# A minibinder against the THUMP domain of methyltransferase K/L

The surface covered by the binder combined short helical stretches, strands and connecting loops, with both nonpolar and charged side chains. It belonged to the THUMP domain of ribosomal RNA large subunit methyltransferase K/L from Hydrogenovibrio crunogenus. All structures and effects on binding described here were computed, and none was tested by experiment.

Target sequence: VGYRSCLWSRLANRIYLVLLETELPNQEALSSVVQSIDWSKHIDKEGTFAVSFSGQGLGITHSHYGALKIKDGIVDYFREHYQVRPSIDTEVPDIRVHGHLNRNQLTLSLDL

Starting binder sequence: SSFRERFRAFRLRAYYAVLNAGKNAKKVFLKYLPELKEMAKKSKYKGAREAIIKLFEEAAKELN

Predicted complex (target, then binder):
């Protein structure tokens, strides 16, 4: 019942579809880990997105800073691979990305 | 007002209907399942649509 109860609670309130769970060796690795995901499968290069962040670790203590680092990683991915980038829309983005950091354990998800 | 908000509202409606259904939980959820799948298909999460639909189908299988 625990797993099923968690699934149903997530269905009602918020669904996070996990893209990646990994351990970071340090704060600096966040960018390369973010860029390891094929973001073109999830965000149109001419679309919009927003990033949110929860938790803390590895010297990241503010959600705004964590969100900014992930956003920069996604933008860097698109600039390197496509020489364009999706736009930020914090109000009504096409895609919402969520990062969660617990100590050195990073979870990146799509926030439905 | 947005599609995302309407999708969340419908998911919430389905959740409470199932929670209140007791032994009829699966029967009740199966009435909501077609529209949940249609709303998932209309989302801009195109790369994740199939995973979202599978999530709903797995929930249906886990109910009695």
């Amino acid at each position: 019942v625990g797993y099923r109860s968690c699934l149903w609670s997530r269905l009602a309130n918020r669904i996070y579809l996990v893209l990646l769970e990994t351990e970071l060796p340090n704060q600096e690795a966040l960018s390369s880990v973010v860029q390891s995901i094929d973001w073109s499968k999830h965000i149109d290069k001419e679309g919009t997105f927003a990033v949110s962040f929860s938790g803390q670790g590895l010297g990241i203590t503010h959600s705004h800073y964590g969100a900014l680092k992930i956003k920069d990683g996604i933008v860097d991915y698109f600039r390197e691979h496509y020489q364009v980038r999706p736009s930020i829309d914090t109000e009504v983005p096409d895609i919402r990305v969520h990062g969660h950091l617990n100590r050195n354990q990073l979870t990146l998800s799509l926030d439905l | 007002s947005s599609f995302r908000e309407r999708f969340r509202a419908f998911r919430l409606r389905a959740y409470y209907a199932v929670l209140n259904a007791g032994k009829n939980a699966k029967k009740v959820f199966l009435k909501y399942l077609p529209e949940l799948k249609e709303m998932a298909k209309k989302s801009k999460y195109k790369g994740a649509r199939e995973a979202i639909i599978k999530l709903f189908e797995e929930a249906a299988k886990e109910l009695n």

The binder had 64 residues in three helices, and at the outset it could not be placed reliably on the target. Every edit was made to the binder, and each design was compared with the baseline, the best design up to that point.

## The binder's helices and connecting loops

F3→L, at the start of helix 1, was predicted to be deleterious. Leucine kept the position hydrophobic while giving up the aromatic ring, but neither version had a dependable placement, so no contact could account for the result.

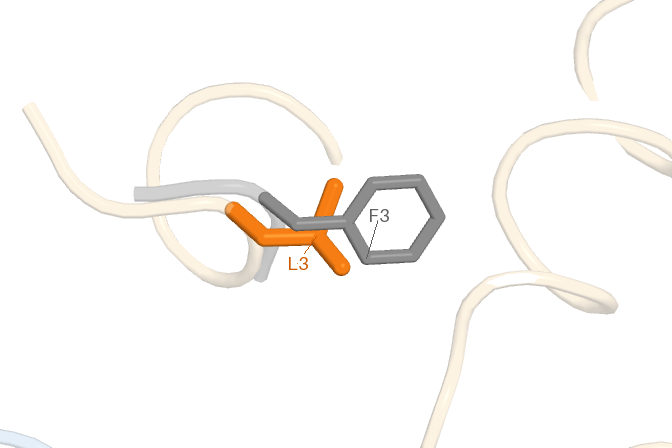
Binder edit F3→L, with the old side chain gray and the new one orange; target residues, blue in the close-ups, are too distant to appear here. In every panel, a dashed line is a polar contact in that particular model; the text counts only contacts that most of the models share.

S43→T, in the loop before helix 3, came out behind in the prediction. Threonine retained the hydroxyl and added a methyl branch close to the backbone. The binding mode remained uncertain and offered no explanation.

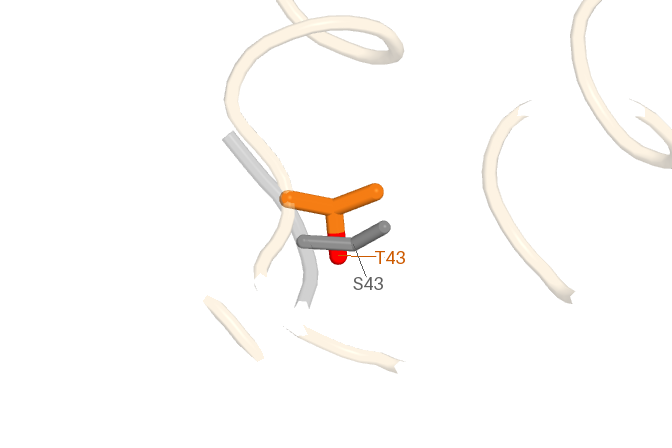
S43→T, with the old binder laid onto the new pose and no target residue near enough to draw.

With L55→A in helix 3, the binder was predicted to bind more weakly. Alanine suits a helix but offers much less nonpolar surface than leucine. Whether that mattered was unclear, since neither design docked convincingly.

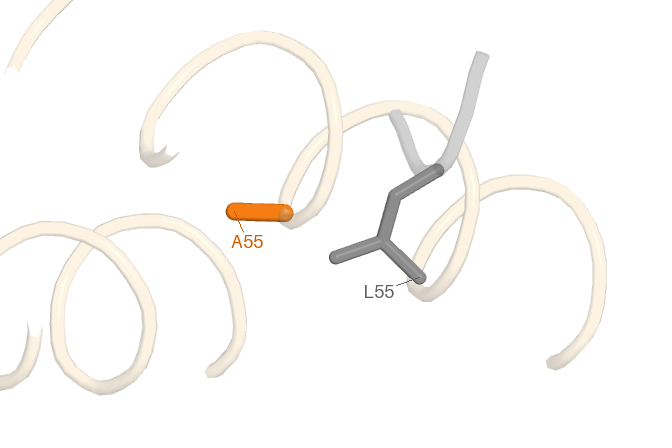
L55→A, with the old binder superposed on the new pose and no target residue within drawing range.

The pair L55→F and L63→V was predicted to destabilize the complex. One edit enlarged a hydrophobic side chain in helix 3 and the other shortened one near the C-terminus. There were no trustworthy contacts to compare, and the two effects could not be separated.

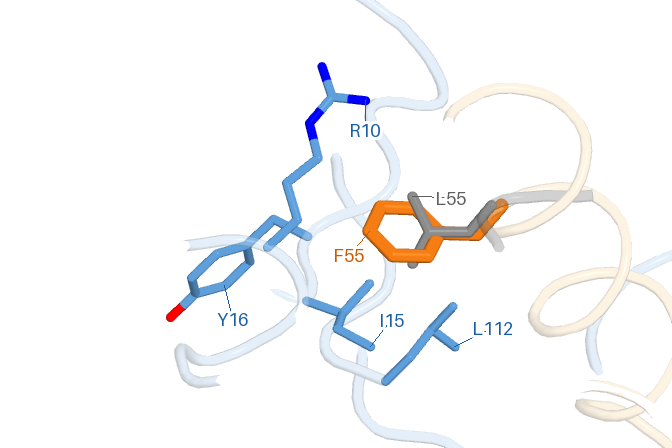
L55→F beside target R10, I15, Y16 and L112, with the old binder laid onto the new pose.

R8→F and R11→Y together were predicted to be damaging. They replaced two flexible, positively charged side chains, about a turn apart on helix 1, with aromatic rings. The added nonpolar surface did not give the binder a defined site.

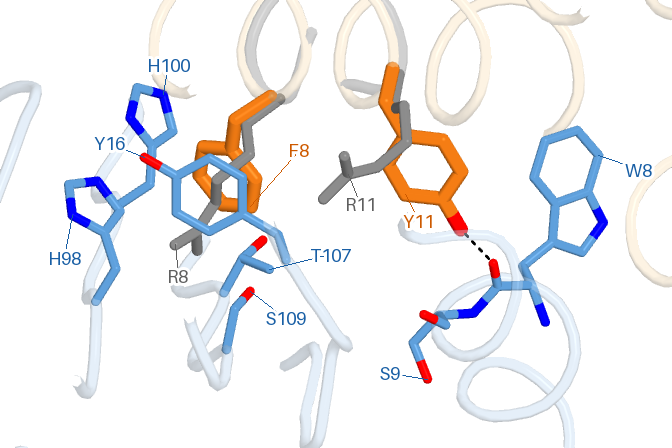
R8→F and R11→Y with target W8, S9, Y16, H98, H100, T107 and S109, the old binder overlaid on the new pose.

S2→W put a bulky indole in place of a small polar group at the N-terminus, and this design was predicted to bind more weakly. Its orientation on the target was unresolved, as was the cause of the loss.

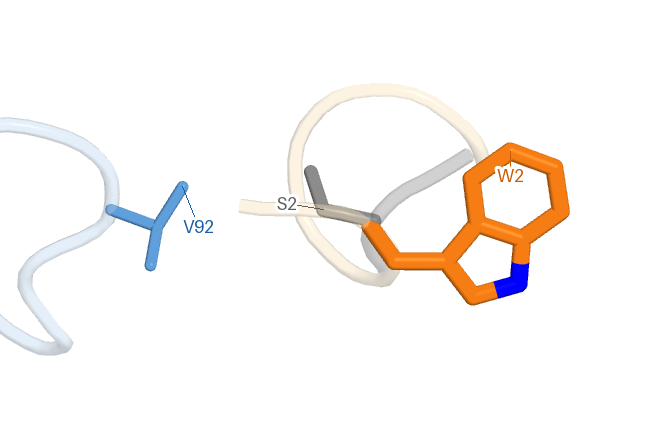
S2→W near target V92.

Y45→I, in the loop before helix 3, was predicted to be deleterious. Isoleucine has neither tyrosine's flat ring nor its hydroxyl, although the docking was too uncertain to tie either feature to the outcome.

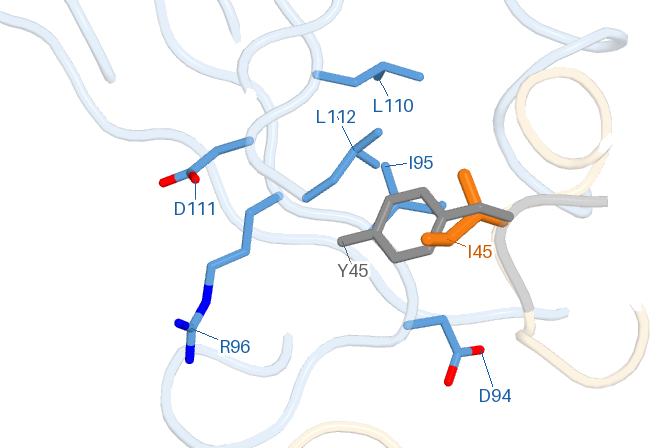
Y45→I with target D94, I95, R96, L110, D111 and L112.

## Helix 1 and its neighbors

Combining Y15→F in helix 1 with E62→K in helix 3 gave a design that came out behind in the prediction. The edits removed a hydroxyl and reversed a charge, and no reliable interface emerged from which to judge either.

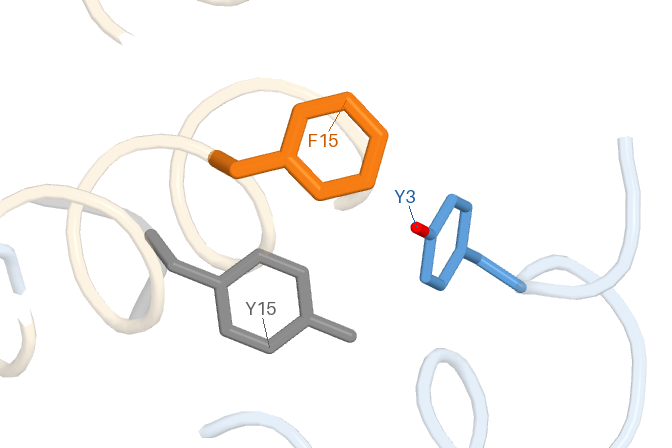
Y15→F near target Y3, with the old binder laid onto the new pose.

Y15→F alone was predicted to destabilize the complex. Losing the hydroxyl was therefore unfavorable even without the charge reversal, for reasons the ill-defined placement could not reveal. The starting sequence remained the baseline.

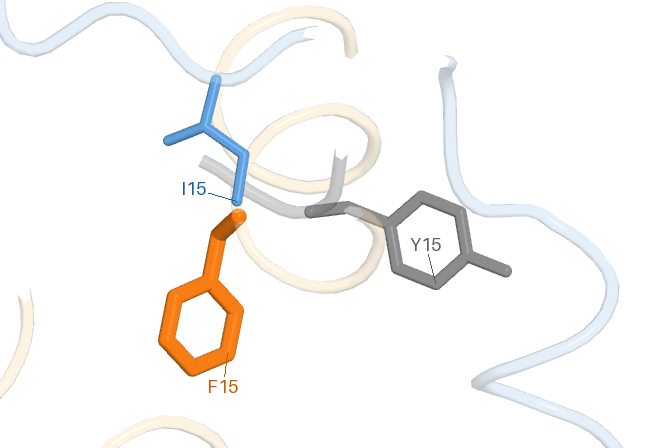
Y15→F near target I15, with the old binder superposed on the new pose.

With L12→R in helix 1, the binder was predicted to bind more tightly, and this design became the baseline. It now adopted a defined position, although the new arginine only grazed target A12. So light a contact hardly explained the gain. Possibly, replacing a leucine with a charged residue discouraged competing orientations.

In this arrangement binder F29 rested against target W8 and L11, and binder R11 lay against target I15 and L112. Binder G47 made a main-chain hydrogen bond with the backbone of target K41.

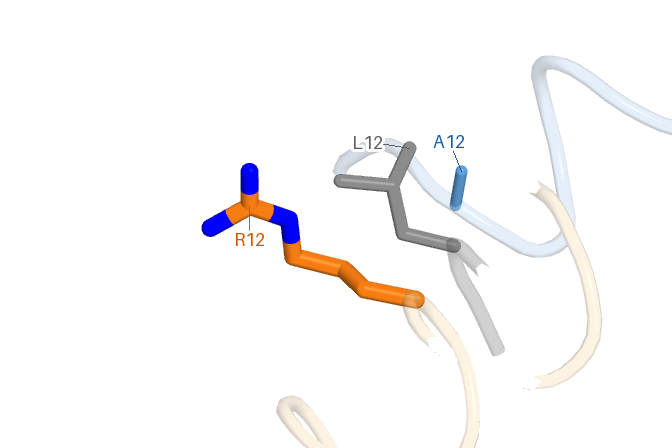
L12→R beside target A12.

F29→K in helix 2 and G47→V in helix 3, added to that baseline, were predicted to be severely damaging. The binder lost its defined placement. Lysine would be a poor substitute for a phenyl ring against the nonpolar target W8 and L11, while valine might disturb the backbone bond to target K41. This design alone could not distinguish those explanations.

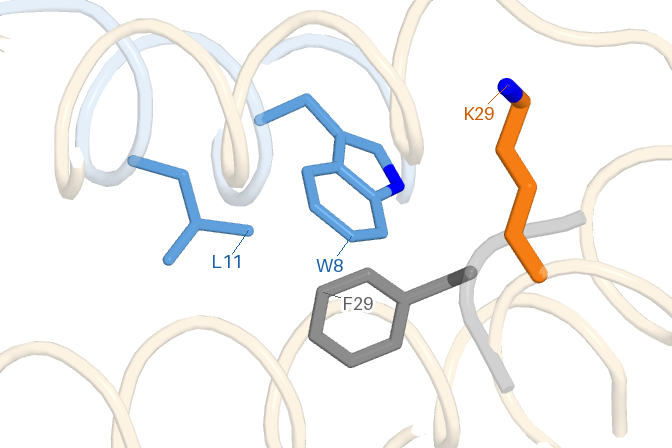
F29→K with target W8 and L11, the variant laid onto the earlier design's pose.

R11→T was predicted to destabilize the complex greatly. The arginine had both packed against target I15 and L112 and donated a hydrogen bond to the L112 backbone. With threonine, the binder could no longer be located with confidence. A short, branched side chain probably lacked the reach to do both jobs, and it may also have suited helix 1 less well.

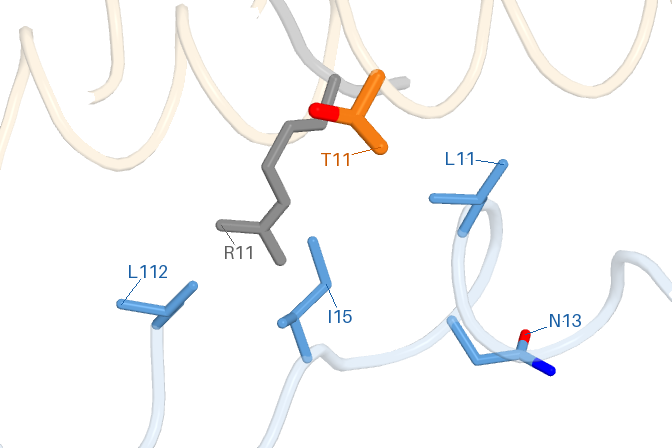
R11→T with target L11, N13, I15 and L112.

## The start of helix 3

G47→V by itself came out behind in the prediction. Valine packed against target H42, but glycine's backbone bond to target K41 was gone. Binder R8 and R11 lost, respectively, packing and a hydrogen bond with target L112, and binder K46 lost its bond to the backbone of target S40.

New contacts formed from binder R8 to target R14, binder Y15 to target L11 and binder Y45 to the backbone of target R96, apparently without making up the difference. Because this design kept a defined position, F29→K was the likely reason the earlier pair had fared so much worse.

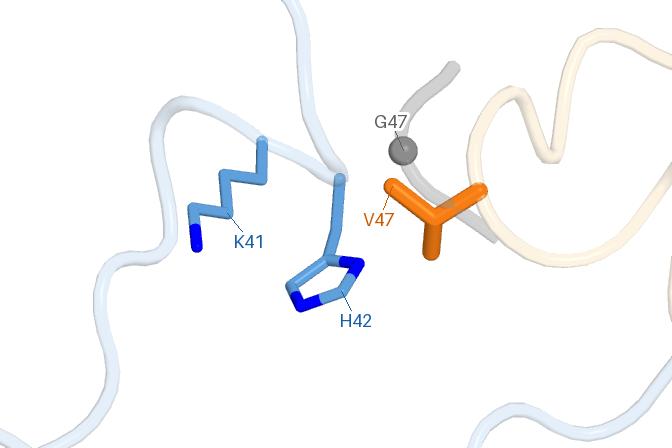
G47→V beside target K41 and H42.

When K23→G accompanied G47→V, the binder was predicted to bind far more tightly, and both edits joined L12→R in the baseline. Position 23, in the loop after helix 1, had no persistent target contact as either lysine or glycine. Yet the binder shifted, and its V47 packed against both target K41 and H42 in place of the old backbone bond.

The binder's N-terminus also gained contacts: S2 hydrogen-bonded to the backbone of target P93 and lay against target D94, which also bonded to the backbone of binder F3. Binder R8 lost a salt bridge to target D111 but escaped the like charge of target R14, and binder K44 left target D94.

Since valine alone had been unfavorable, K23→G made the difference in this background, perhaps by allowing a loop conformation that reseated the helices. It was not tried alone, so its dependence on valine remained unknown.

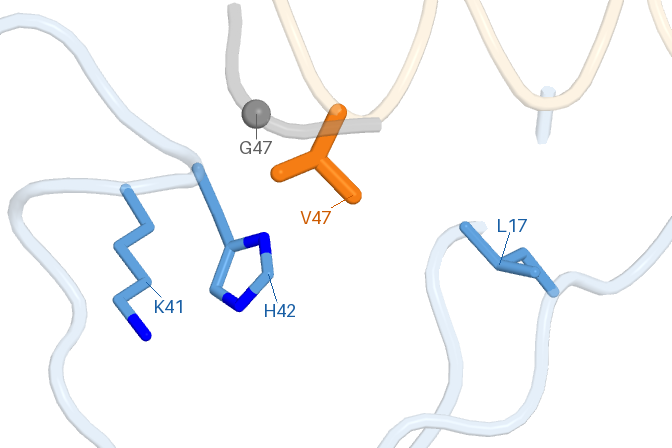
G47→V with target L17, K41 and H42.

## Helix 2 and the chain ends

F3→Q with F29→L was predicted to be strongly deleterious. In the baseline, binder F3 had packed against target D94 and I95, and binder F29 against target W8. Without the two rings, no dependable binding mode remained. Glutamine's polarity or leucine's different shape could each have spoiled the fit, and neither could be singled out.

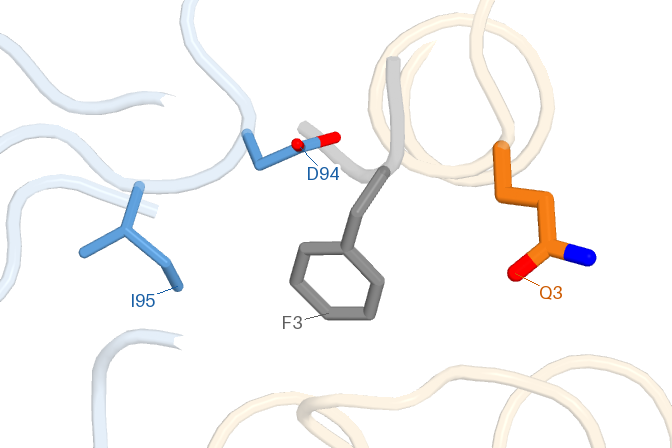
F3→Q with target D94 and I95, the variant laid onto the earlier design's pose.

P34→K in helix 2 was predicted to be beneficial and was carried forward. Neither residue made lasting contact with the target, so the effect was presumably indirect. Proline lacks the amide hydrogen used in helical bonding, and lysine may have let the helix adjust.

Elsewhere, binder R8 gained a hydrogen bond to the backbone of target N13, binder R11 switched from that backbone to that of target R10, and binder A48 met target L112. Packing was lost between binder Y15 and target S9 and between binder V47 and target K41.

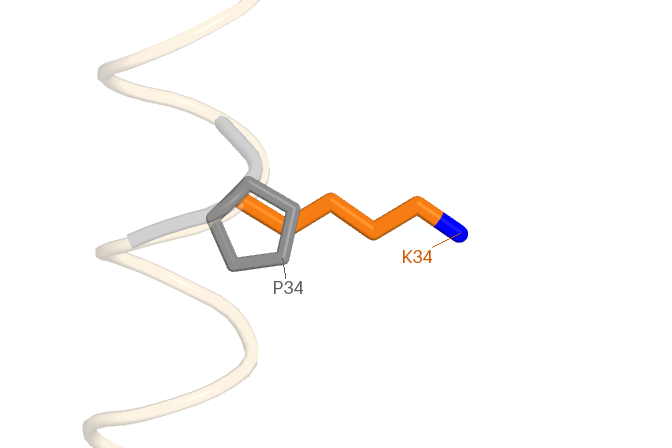
P34→K, with no target residue close enough to be drawn.

The design carrying S2→M and A48→M came out far behind in the prediction. Binder M48 reached target I95 as well as L112, and binder R11 regained its bond to the backbone of target N13. However, binder M2 kept neither of serine's contacts with target P93 and D94, and binder F3 lost its hold on target D94 and I95. The N-terminus may have been released by the missing hydroxyl, displaced by the larger residue at position 48, or both.

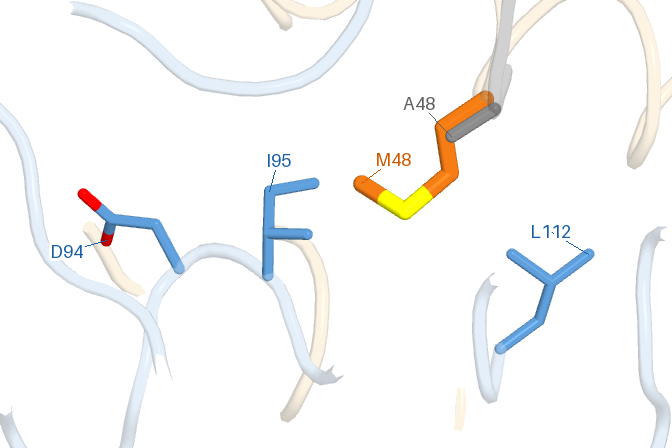
A48→M with target D94, I95 and L112.

With R4→K and L63→I, the binder was predicted to bind much more weakly. Position 63 still touched target W8. Binder K4 preserved arginine's backbone bond with target D94 and its hydrogen bond and salt bridge with target D111. It also added a bond to the backbone of target L112, while losing both the packing and the close like charge at target R96.

Nearby, binder R8 lost its bonds to the backbones of target N13 and L112 and its packing against the latter, as binder R11 picked up the bond to target N13. Disruption of this arginine network was a plausible cause, although the two conservative edits were never separated.

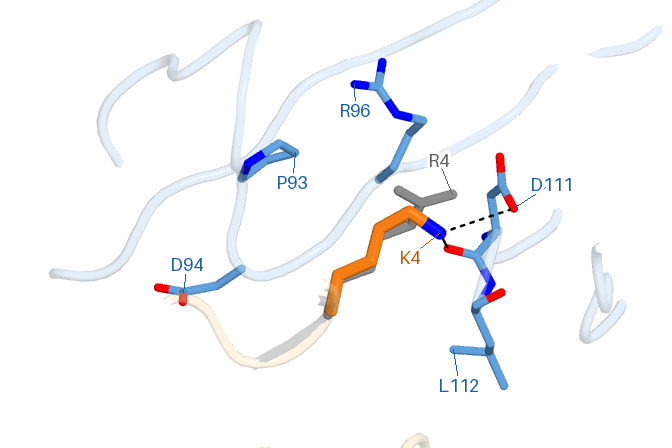
R4→K with target P93, D94, R96, D111 and L112.

## The interface as a whole

The best design carried L12→R, K23→G, P34→K and G47→V. It was predicted to bind far more tightly than the starting sequence, with a confidently modeled interface.

Final binder sequence: SSFRERFRAFRRRAYYAVLNAGGNAKKVFLKYLKELKEMAKKSKYKVAREAIIKLFEEAAKELN

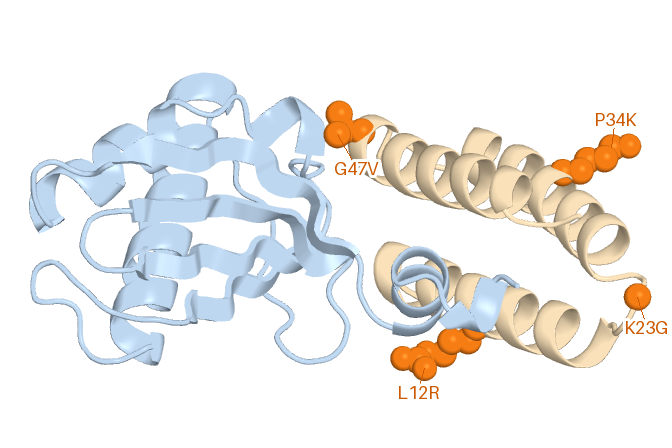
The final complex, with the target pale blue, the binder pale orange and the side chains that differ from the start as orange spheres.

The predictions favored a binder that covered target L7, W8 and L11 with aromatic and aliphatic side chains, supplied here by Y15, V18, F29, L55, F56, A59 and L63. Binder E62 hydrogen-bonded to target S5 at the edge of that patch. Earlier in helix 3, binder V47 met target H42, A51 met target L17, and A48 and I52 met target L112.

On the polar side, the favored design used long hydrogen-bond donors. Binder R4 paired with target D111, while binder R8 and R11 bonded to the target backbone at R10, L11, N13 and L112. Binder S2, F3 and Y45 provided a small polar group and two rings around target D94, and binder K44 formed a salt bridge with target D44. At or beyond the rim, the predictions preferred arginine at binder position 12, lysine at 34, and glycine at 23 together with valine at 47.

The predictions argued against shortening binder R11 to threonine or introducing V47 without G23. On the less direct evidence of paired edits, they also disfavored giving up the binder's rings at positions 3 and 29, adding bulk at 2 and 48, and treating lysine as equivalent to arginine at 4.